# Mutations in a helical minibinder against a putative Actinomycetes acetyltransferase

Target, a putative acetyltransferase: MVRLRANSPTSPKSPHSSVHGLSFQHYTAAEARHIRDEVETIFRDSYTEAIESGEEFETPEAFMHRFDAYTDPNRPPGFELITARQADEPIGQTWGWPLTSETQWWTGLQLDVGDAVAFTAENGSRTFALSEIMVRTDFTGRGVAHALHNELLSGRREQRATLLVRPDNERAYRRYVRWGWSRAGILRPAWPDAPQFDVLILDL

Starting binder, 72 residues: MSELERLLEQKRRLKIAFFKKRARIMAKADFFSDGEEIERLKESFARYREGYAKEYYALKRQIEEAIKRLLQ

Structure prediction before any mutation:
């Protein structure tokens, strides 16, 4: 089956296709800083319920501080952000970065099976961390998240990807499992009342 | 502003400050740098996190006490 991209016309003057009208833009860390307001807008439209609840970890301020930290131009290369766009309107985004040998990503891991030392060994090219994936509320249920996921990961050269998901986020969890992710363990961050996450792995 | 509202706002500000600093430290730990510098950074953040946890739980207890007074 041929994967369709935006602008797969049957003739030189093919009309705009709403189903095949998704386009993707790729950003390095430095480039992503130039669209900071757009990133915040997508977040606000994707996490409206969390903002209304007042959860400080998920506030736009906290989210944008994380964005600023991970897009610092002095970091090692490999950060990648992708926006999904429909009719030039940004409707979703995803990003991640390669785990370096100095990474703190695995802190608090309890691995289900196997040797944790071997599992968590990193060299900058083994594991890509999928940090964020979100779609604006009005555009959910249309396969945009899966398209973002595939657009981000299909070009990666790492051996595997990882993400953290709360077990009680059943909708997202079922999507990740359907997309081929499998549970490797749990991770509990060290801060007070931190949630417990499941650690998922996808072989690339 | 009521006692409960003040405490809730104080806790909110504490959490925002903590996660802001954590994001910077986590991102910097992935940065190419001297291993001794990274170790000092980890140790410094561990002490900061301990202080945060202490303040966090103190505020949580005060909030619980304020709620009990409102429910009496």
């Amino acid at each position: 089956m041929v994967r369709l991209r935006a602008n797969s016309p049957t003739s030189p003057k093919s009309p705009h296709s709403s189903v095949h009208g998704l386009s993707f833009q790729h950003y390095t860390a430095a480039e992503a800083r130039h669209i900071r307001d757009e990133v915040e807008t997508i977040f606000r439209d994707s996490y409206t319920e969390a903002i209304e609840s007042g959860e400080e970890f998920e506030t736009p301020e906290a989210f944008m501080h994380r964005f600023d930290a991970y897009t610092d131009p002095n970091r090692p290369p490999g950060f990648e952000l992708i926006t999904a766009r429909q009719a030039d309107e940004p409707i979703g985004q995803t990003w991640g970065w390669p785990l370096t040998s100095e990474t703190q990503w695995w802190t608090g891991l309890q691995l289900d099976v196997g040797d944790a030392v071997a599992f968590t060994a990193e060299n900058g090219s083994r594991t890509f961390a999928l940090s964020e994936i979100m779609v604006r509320t009005d555009f959910t249920g249309r396969g945009v998240a899966h398209a973002l996921h595939n657009e981000l990961l299909s070009g990666r050269r790492e051996q595997r990807a990882t993400l953290l998901v709360r077990p009680d986020n059943e909708r997202a969890y079922r999507r990740y499992v359907r997309w081929g992710w499998s549970r490797a363990g749990i991770l509990r961050p060290a801060w007070p009342d931190a949630p417990q996450f499941d650690v998922l792995i996808l072989d690339l | 502003m009521s006692e409960l509202e003040r405490l809730l706002e104080q806790k909110r500000r504490l959490k925002i400050a903590f996660f802001k600093k954590r994001a910077r430290i986590m991102a910097k730990a992935d940065f190419f740098s001297d291993g001794e510098e990274i170790e000092r950074l980890k140790e410094s953040f561990a002490r900061y996190r301990e202080g945060y946890a202490k303040e966090y739980y103190a505020l949580k207890r005060q909030i619980e006490e304020a709620i009990k007074r409102l429910l009496q």

The binder's first helix lies across a target helix bearing His65, Arg66, Ala69 and Tyr70, and reaches the loops around Glu56, Arg75 and Gln104. Both binder helices meet another target loop, made of Ala190, Trp191, Pro192 and Asp193. Nothing here is measured: all structures and effects on binding are a model's predictions.

## Arg24→Asp

The model says Arg24→Asp greatly strengthens the interface. The arginine, on the first helix, only grazes target Ala69, whereas aspartate lies against target His65 and hydrogen-bonds to it. Binder Ile16 also gains contact with target Thr59 and Glu61, and binder Lys20 forms a salt bridge with Glu61, though binder Asp30 loses its hydrogen bond to target Thr103. The short, acidic side chain probably lets the helix settle better. The mutation is kept.

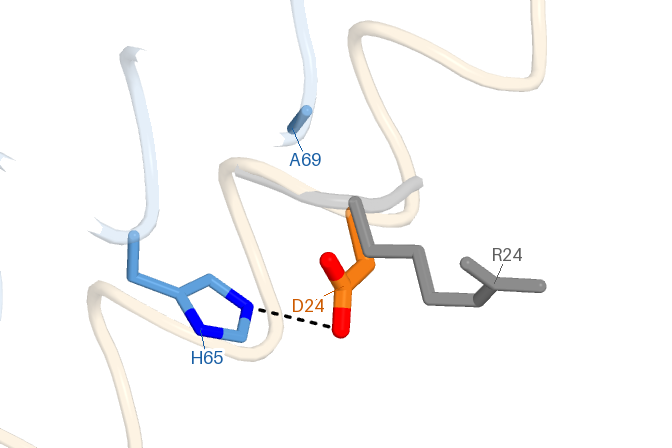
Arg24→Asp, with the old side chain in gray, the new one in orange, and target His65 and Ala69 in blue. Only one of the repeated predictions is pictured each time, with dashes for its possible hydrogen bonds; some don't hold up in repeat predictions, and the text doesn't count them.

## Phe19→Leu

Phe19→Leu brings no real change in predicted engagement. The first-helix ring rests on target Phe57 and Trp191, while leucine meets target Ala62 instead, perhaps trading one hydrophobic contact for another. Phe19 stays.

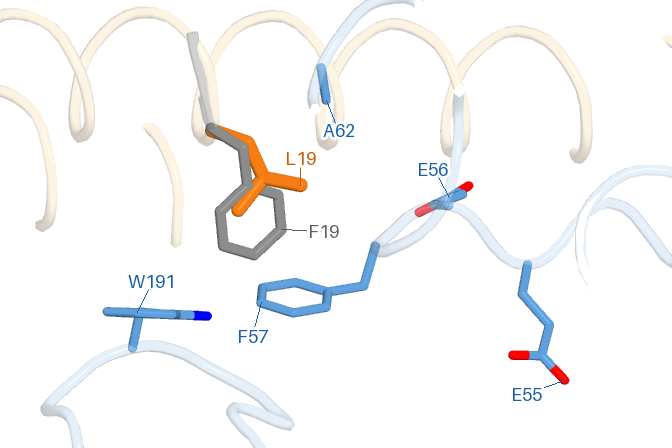
Phe19→Leu among target Phe57, Ala62 and Trp191.

## Phe31→Ser + Phe32→Ile

For Phe31→Ser + Phe32→Ile, the computed change in binding is an increase. Phe31, ending the first helix, leans on target Asp72, Asn74, Arg75 and Pro76, a loop that serine hardly reaches. Binder position 32 only skims target Glu102 with either side chain. The contacts do not explain the gain, and neither mutation can be credited alone. Both carry forward.

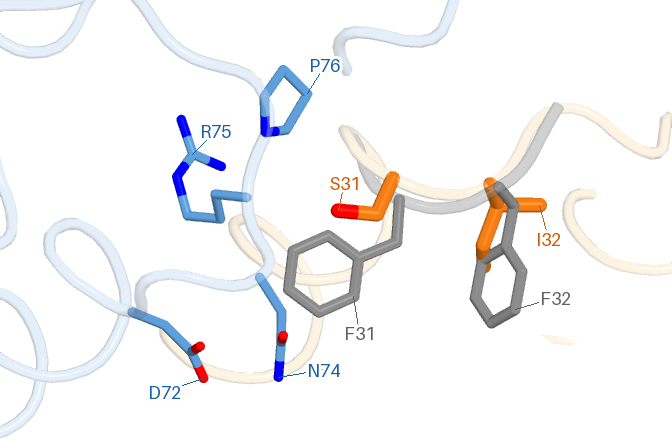
Phe31→Ser + Phe32→Ile beside target Asp72, Asn74, Arg75 and Pro76.

## Phe18→Ala + Tyr56→Asn

With Phe18→Ala + Tyr56→Asn, modelled binding gets far worse. In the best design so far, Phe18 on the first helix contacts target Trp191, and Tyr56 on the second covers target Pro192 and hydrogen-bonds to Asp193. The variant cannot be placed reliably, so its contacts are unknown. Removing both rings plausibly loosens the grip on this loop, and both are retained.

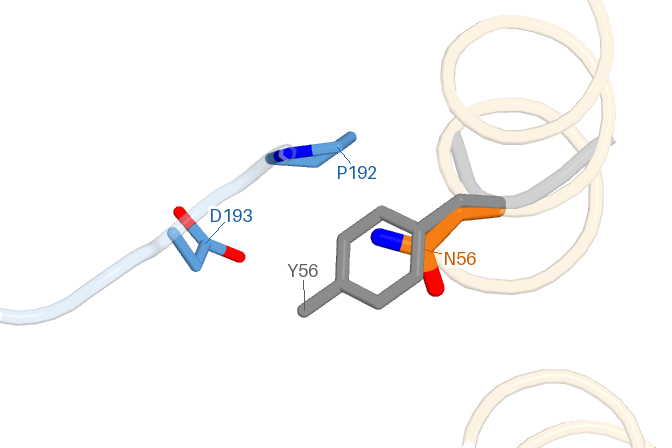
Tyr56→Asn near target Pro192 and Asp193, with the variant laid onto the earlier design's pose.

## Arg49→Leu

The next design carries Arg49→Leu, and predicted binding rises. Arginine on the second helix contacts target Ala190; leucine reaches both Ala190 and Trp191, and binder Asp30 gains a hydrogen bond to target Thr100. A compact hydrophobic side chain seems to suit this nonpolar patch. This becomes the best design so far.

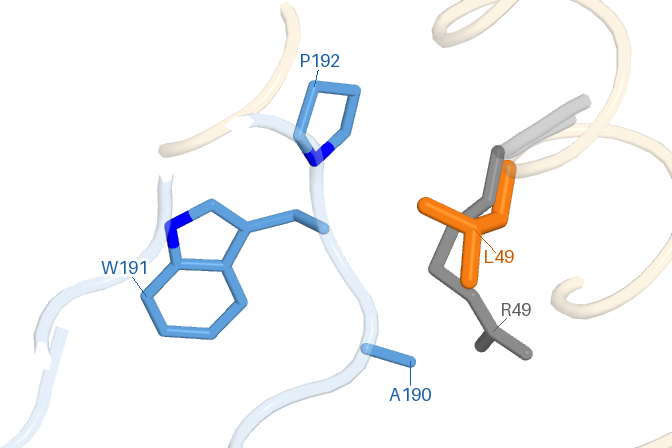
Arg49→Leu against target Ala190, Trp191 and Pro192.

## Leu49→Gln + Tyr57→Glu

According to the model, Leu49→Gln + Tyr57→Glu weakens the interface. Glutamine largely gives up leucine's contact with target Ala190 and Trp191, and glutamate keeps little of tyrosine's contact with target Pro192. These polar replacements probably cover the loop poorly, though their effects cannot be separated. Neither is kept.

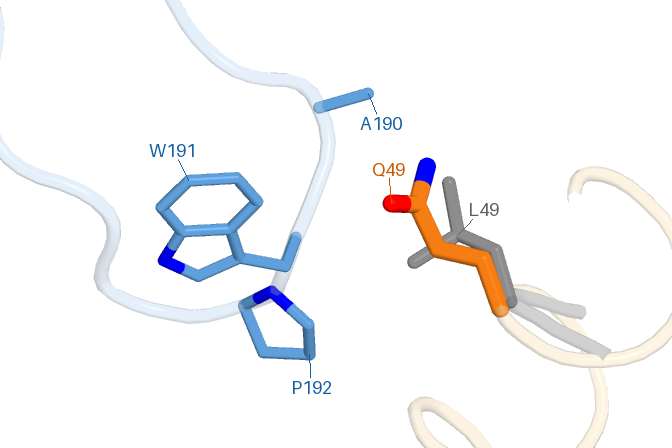
Leu49→Gln beside target Ala190, Trp191 and Pro192.

## Met26→Asn

The expected result of Met26→Asn is essentially unchanged engagement. Either side chain sits against target Gln104 from the first helix. Binder Lys42 loses its own contact with Gln104, while binder Asp30 picks up target Pro76. Met26 stays.

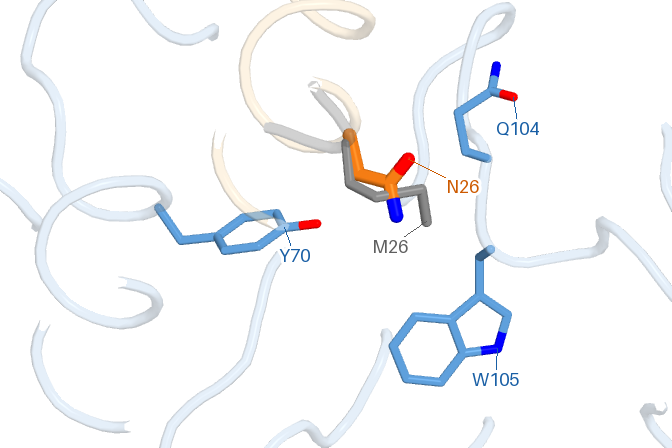
Met26→Asn near target Tyr70, Gln104 and Trp105.

## Ala29→Arg

For Ala29→Arg, computed binding shows a decrease. Alanine, late in the first helix, scarcely reaches target Glu102 and Gln104. Arginine forms a salt bridge with Glu102, hydrogen-bonds to its backbone and lies against Gln104. However, binder Lys42 loses target Gln104 and binder Leu49 loses target Ala190, and the new polar bonds may not repay that disturbance. Ala29 stays.

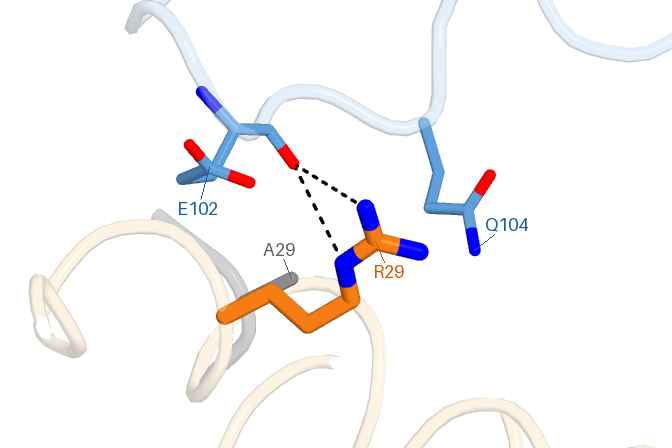
Ala29→Arg with target Glu102 and Gln104.

## Met26→Ile

When it comes to Met26→Ile, predicted binding gets much worse. The side chain leaves target Gln104 for Tyr70, and binder Lys42 and Leu49 lose target Gln104 and Ala190, respectively. Isoleucine branches next to the backbone, unlike methionine or asparagine, which may make the helix sit awkwardly. The mutation is dropped.

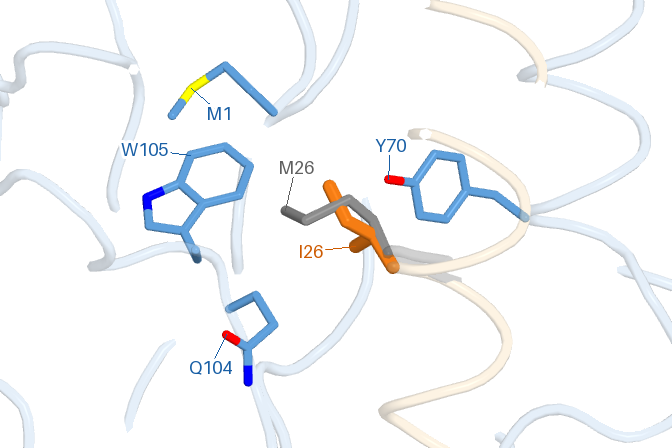
Met26→Ile among target Met1, Tyr70, Gln104 and Trp105.

## Met26→Phe

With Met26→Phe in place, binding holds steady in the model. The ring keeps methionine's contact with target Gln104, suggesting that shape matters more than bulk here. Binder Lys42 again loses Gln104, so that loss alone is unlikely to explain the isoleucine result. Met26 is retained.

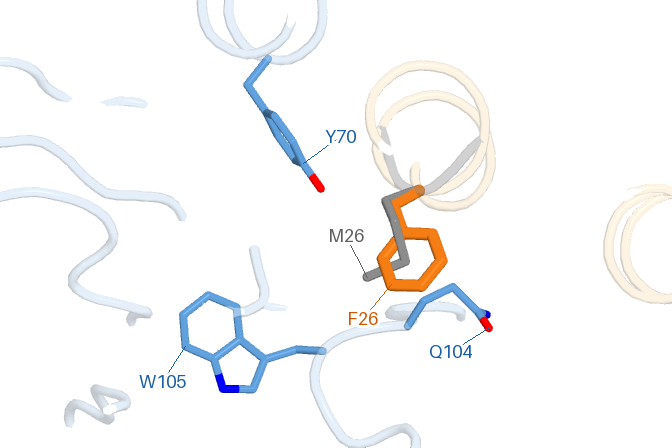
Met26→Phe near target Tyr70, Gln104 and Trp105.

## Leu49→Phe

The model finds that Leu49→Phe weakens the interface. The ring keeps target Ala190 and Trp191 and adds Pro192, but binder Ala53 loses that proline and binder Lys42 loses target Gln104. The larger side chain may prop the second helix away from the target. Leu49 stays.

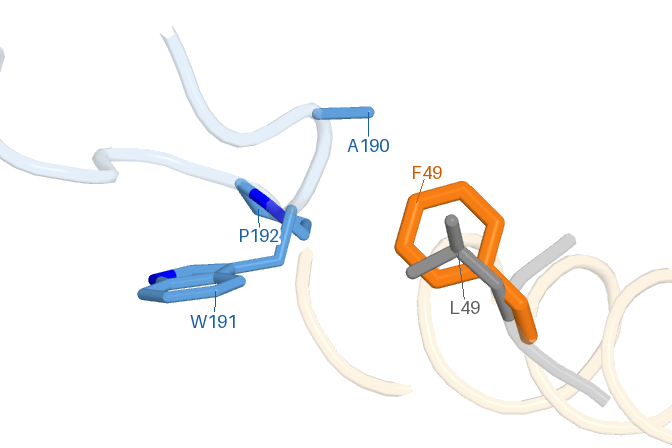
Leu49→Phe against target Ala190, Trp191 and Pro192.

## Tyr56→His

The predicted outcome of Tyr56→His is about the same engagement. Histidine preserves both the contact with target Pro192 and the hydrogen bond to target Asp193, so a smaller polar ring appears sufficient. The best design so far keeps Tyr56.

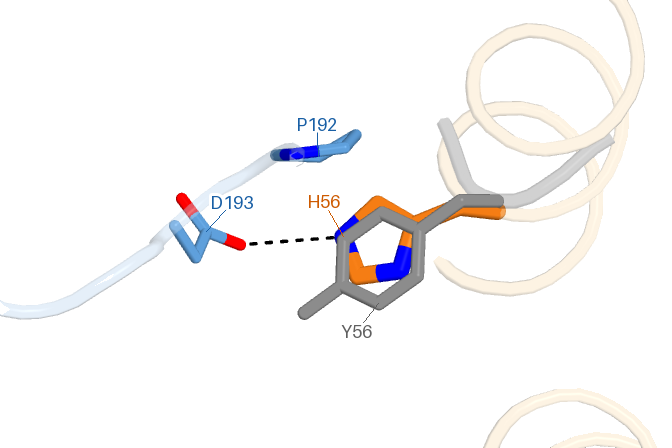
Tyr56→His beside target Pro192 and Asp193.

## Lys11→Ile

For Lys11→Ile, the computed change in binding is negligible. Neither side chain at this first-helix position makes lasting contact with the target. Binder Arg12 and Lys15 gain contacts with target Glu56, including a salt bridge from Lys15, without evident benefit. Lys11 stays.

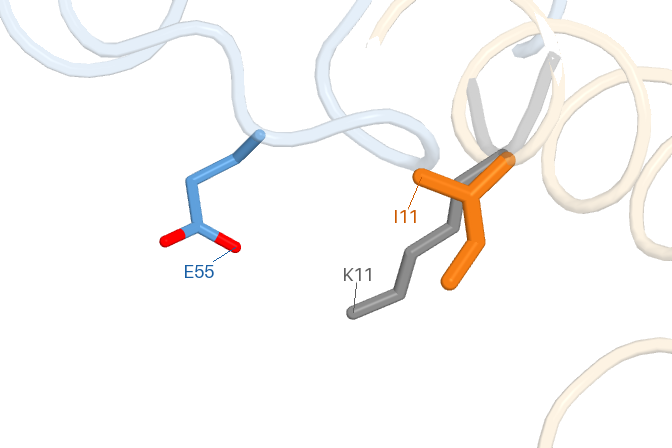
Lys11→Ile shown with target Glu55.

## Arg22→Phe + Asp30→His

With Arg22→Phe + Asp30→His, both on the first helix, expected binding gets far worse. Position 22 contacts target Trp191 either way. Histidine hydrogen-bonds to target Arg75 but lacks aspartate's salt bridge to it and its hydrogen bond to target Thr100. Binder Ile16 also loses target Thr59 and Glu61. The missing negative charge is a plausible cause, although Phe22 may contribute. Both mutations are dropped.

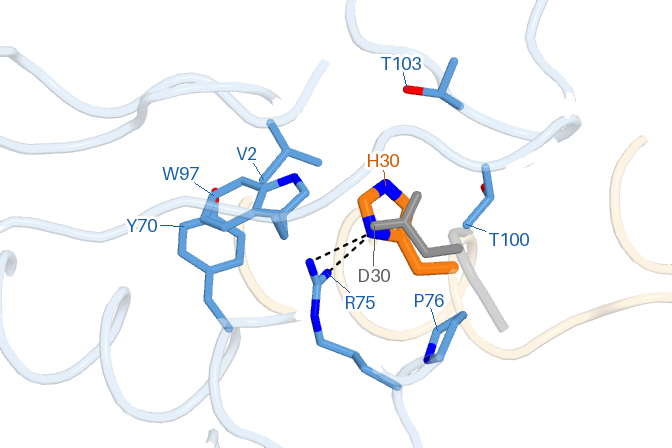
Asp30→His among target residues including Arg75, Pro76, Thr100 and Thr103.

## Phe19→Met

This design carries Phe19→Met, and modelled binding holds level. Methionine rests on target Trp191, as phenylalanine does in the best design so far. Together with the leucine result, this suggests that a ring is optional here. Phe19 stays.

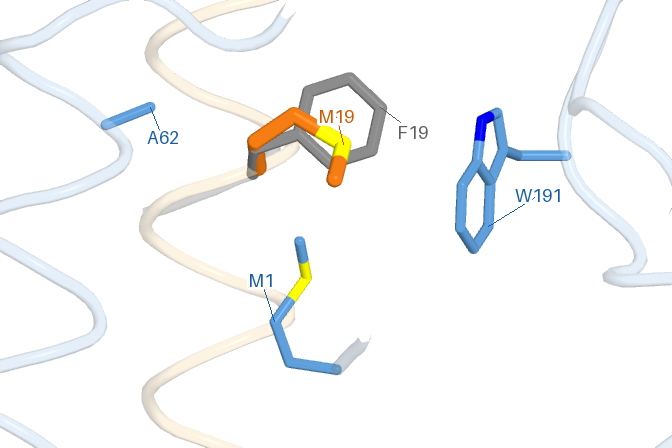
Phe19→Met with target Met1, Ala62 and Trp191.

## Arg24→Asp + Phe31→Ser + Phe32→Ile + Arg49→Leu

This combination is the best design overall, with a confidently modelled interface and far better predicted binding than the start.

Final binder: MSELERLLEQKRRLKIAFFKKRADIMAKADSISDGEEIERLKESFARYLEGYAKEYYALKRQIEEAIKRLLQ

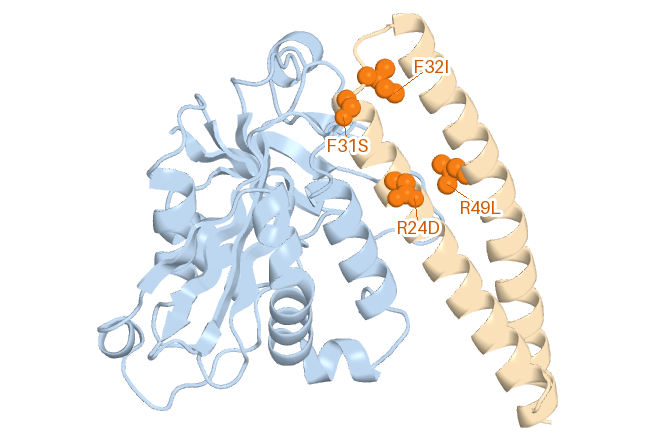
The final complex, with the target in pale blue, the binder in pale orange and the side chains that differ from the start as orange spheres.

## What this target wants from a binder

On the first helix, the predictions favor short acidic side chains: Asp24 at target His65 and, less directly supported, Asp30 at target Arg75 and Thr100. Binder position 19 accepts phenylalanine, leucine or methionine, and position 26 accepts methionine, asparagine or phenylalanine against target Gln104. Binder Ser31 and Ile32 are favored as a pair.

Around the target loop from Ala190 to Asp193, they favor a medium hydrophobic side chain, leucine, at binder position 49, and a hydrogen-bonding ring at 56. Binder Phe18 and Tyr57 seem worth keeping, though the evidence comes from paired mutations.

The predictions argue against arginine at binder positions 24, 29 or 49, isoleucine at 26, phenylalanine at 49, and stripping the nonpolar cover from target Trp191 and Pro192. They also suggest that a new contact is worth little if it displaces contacts elsewhere.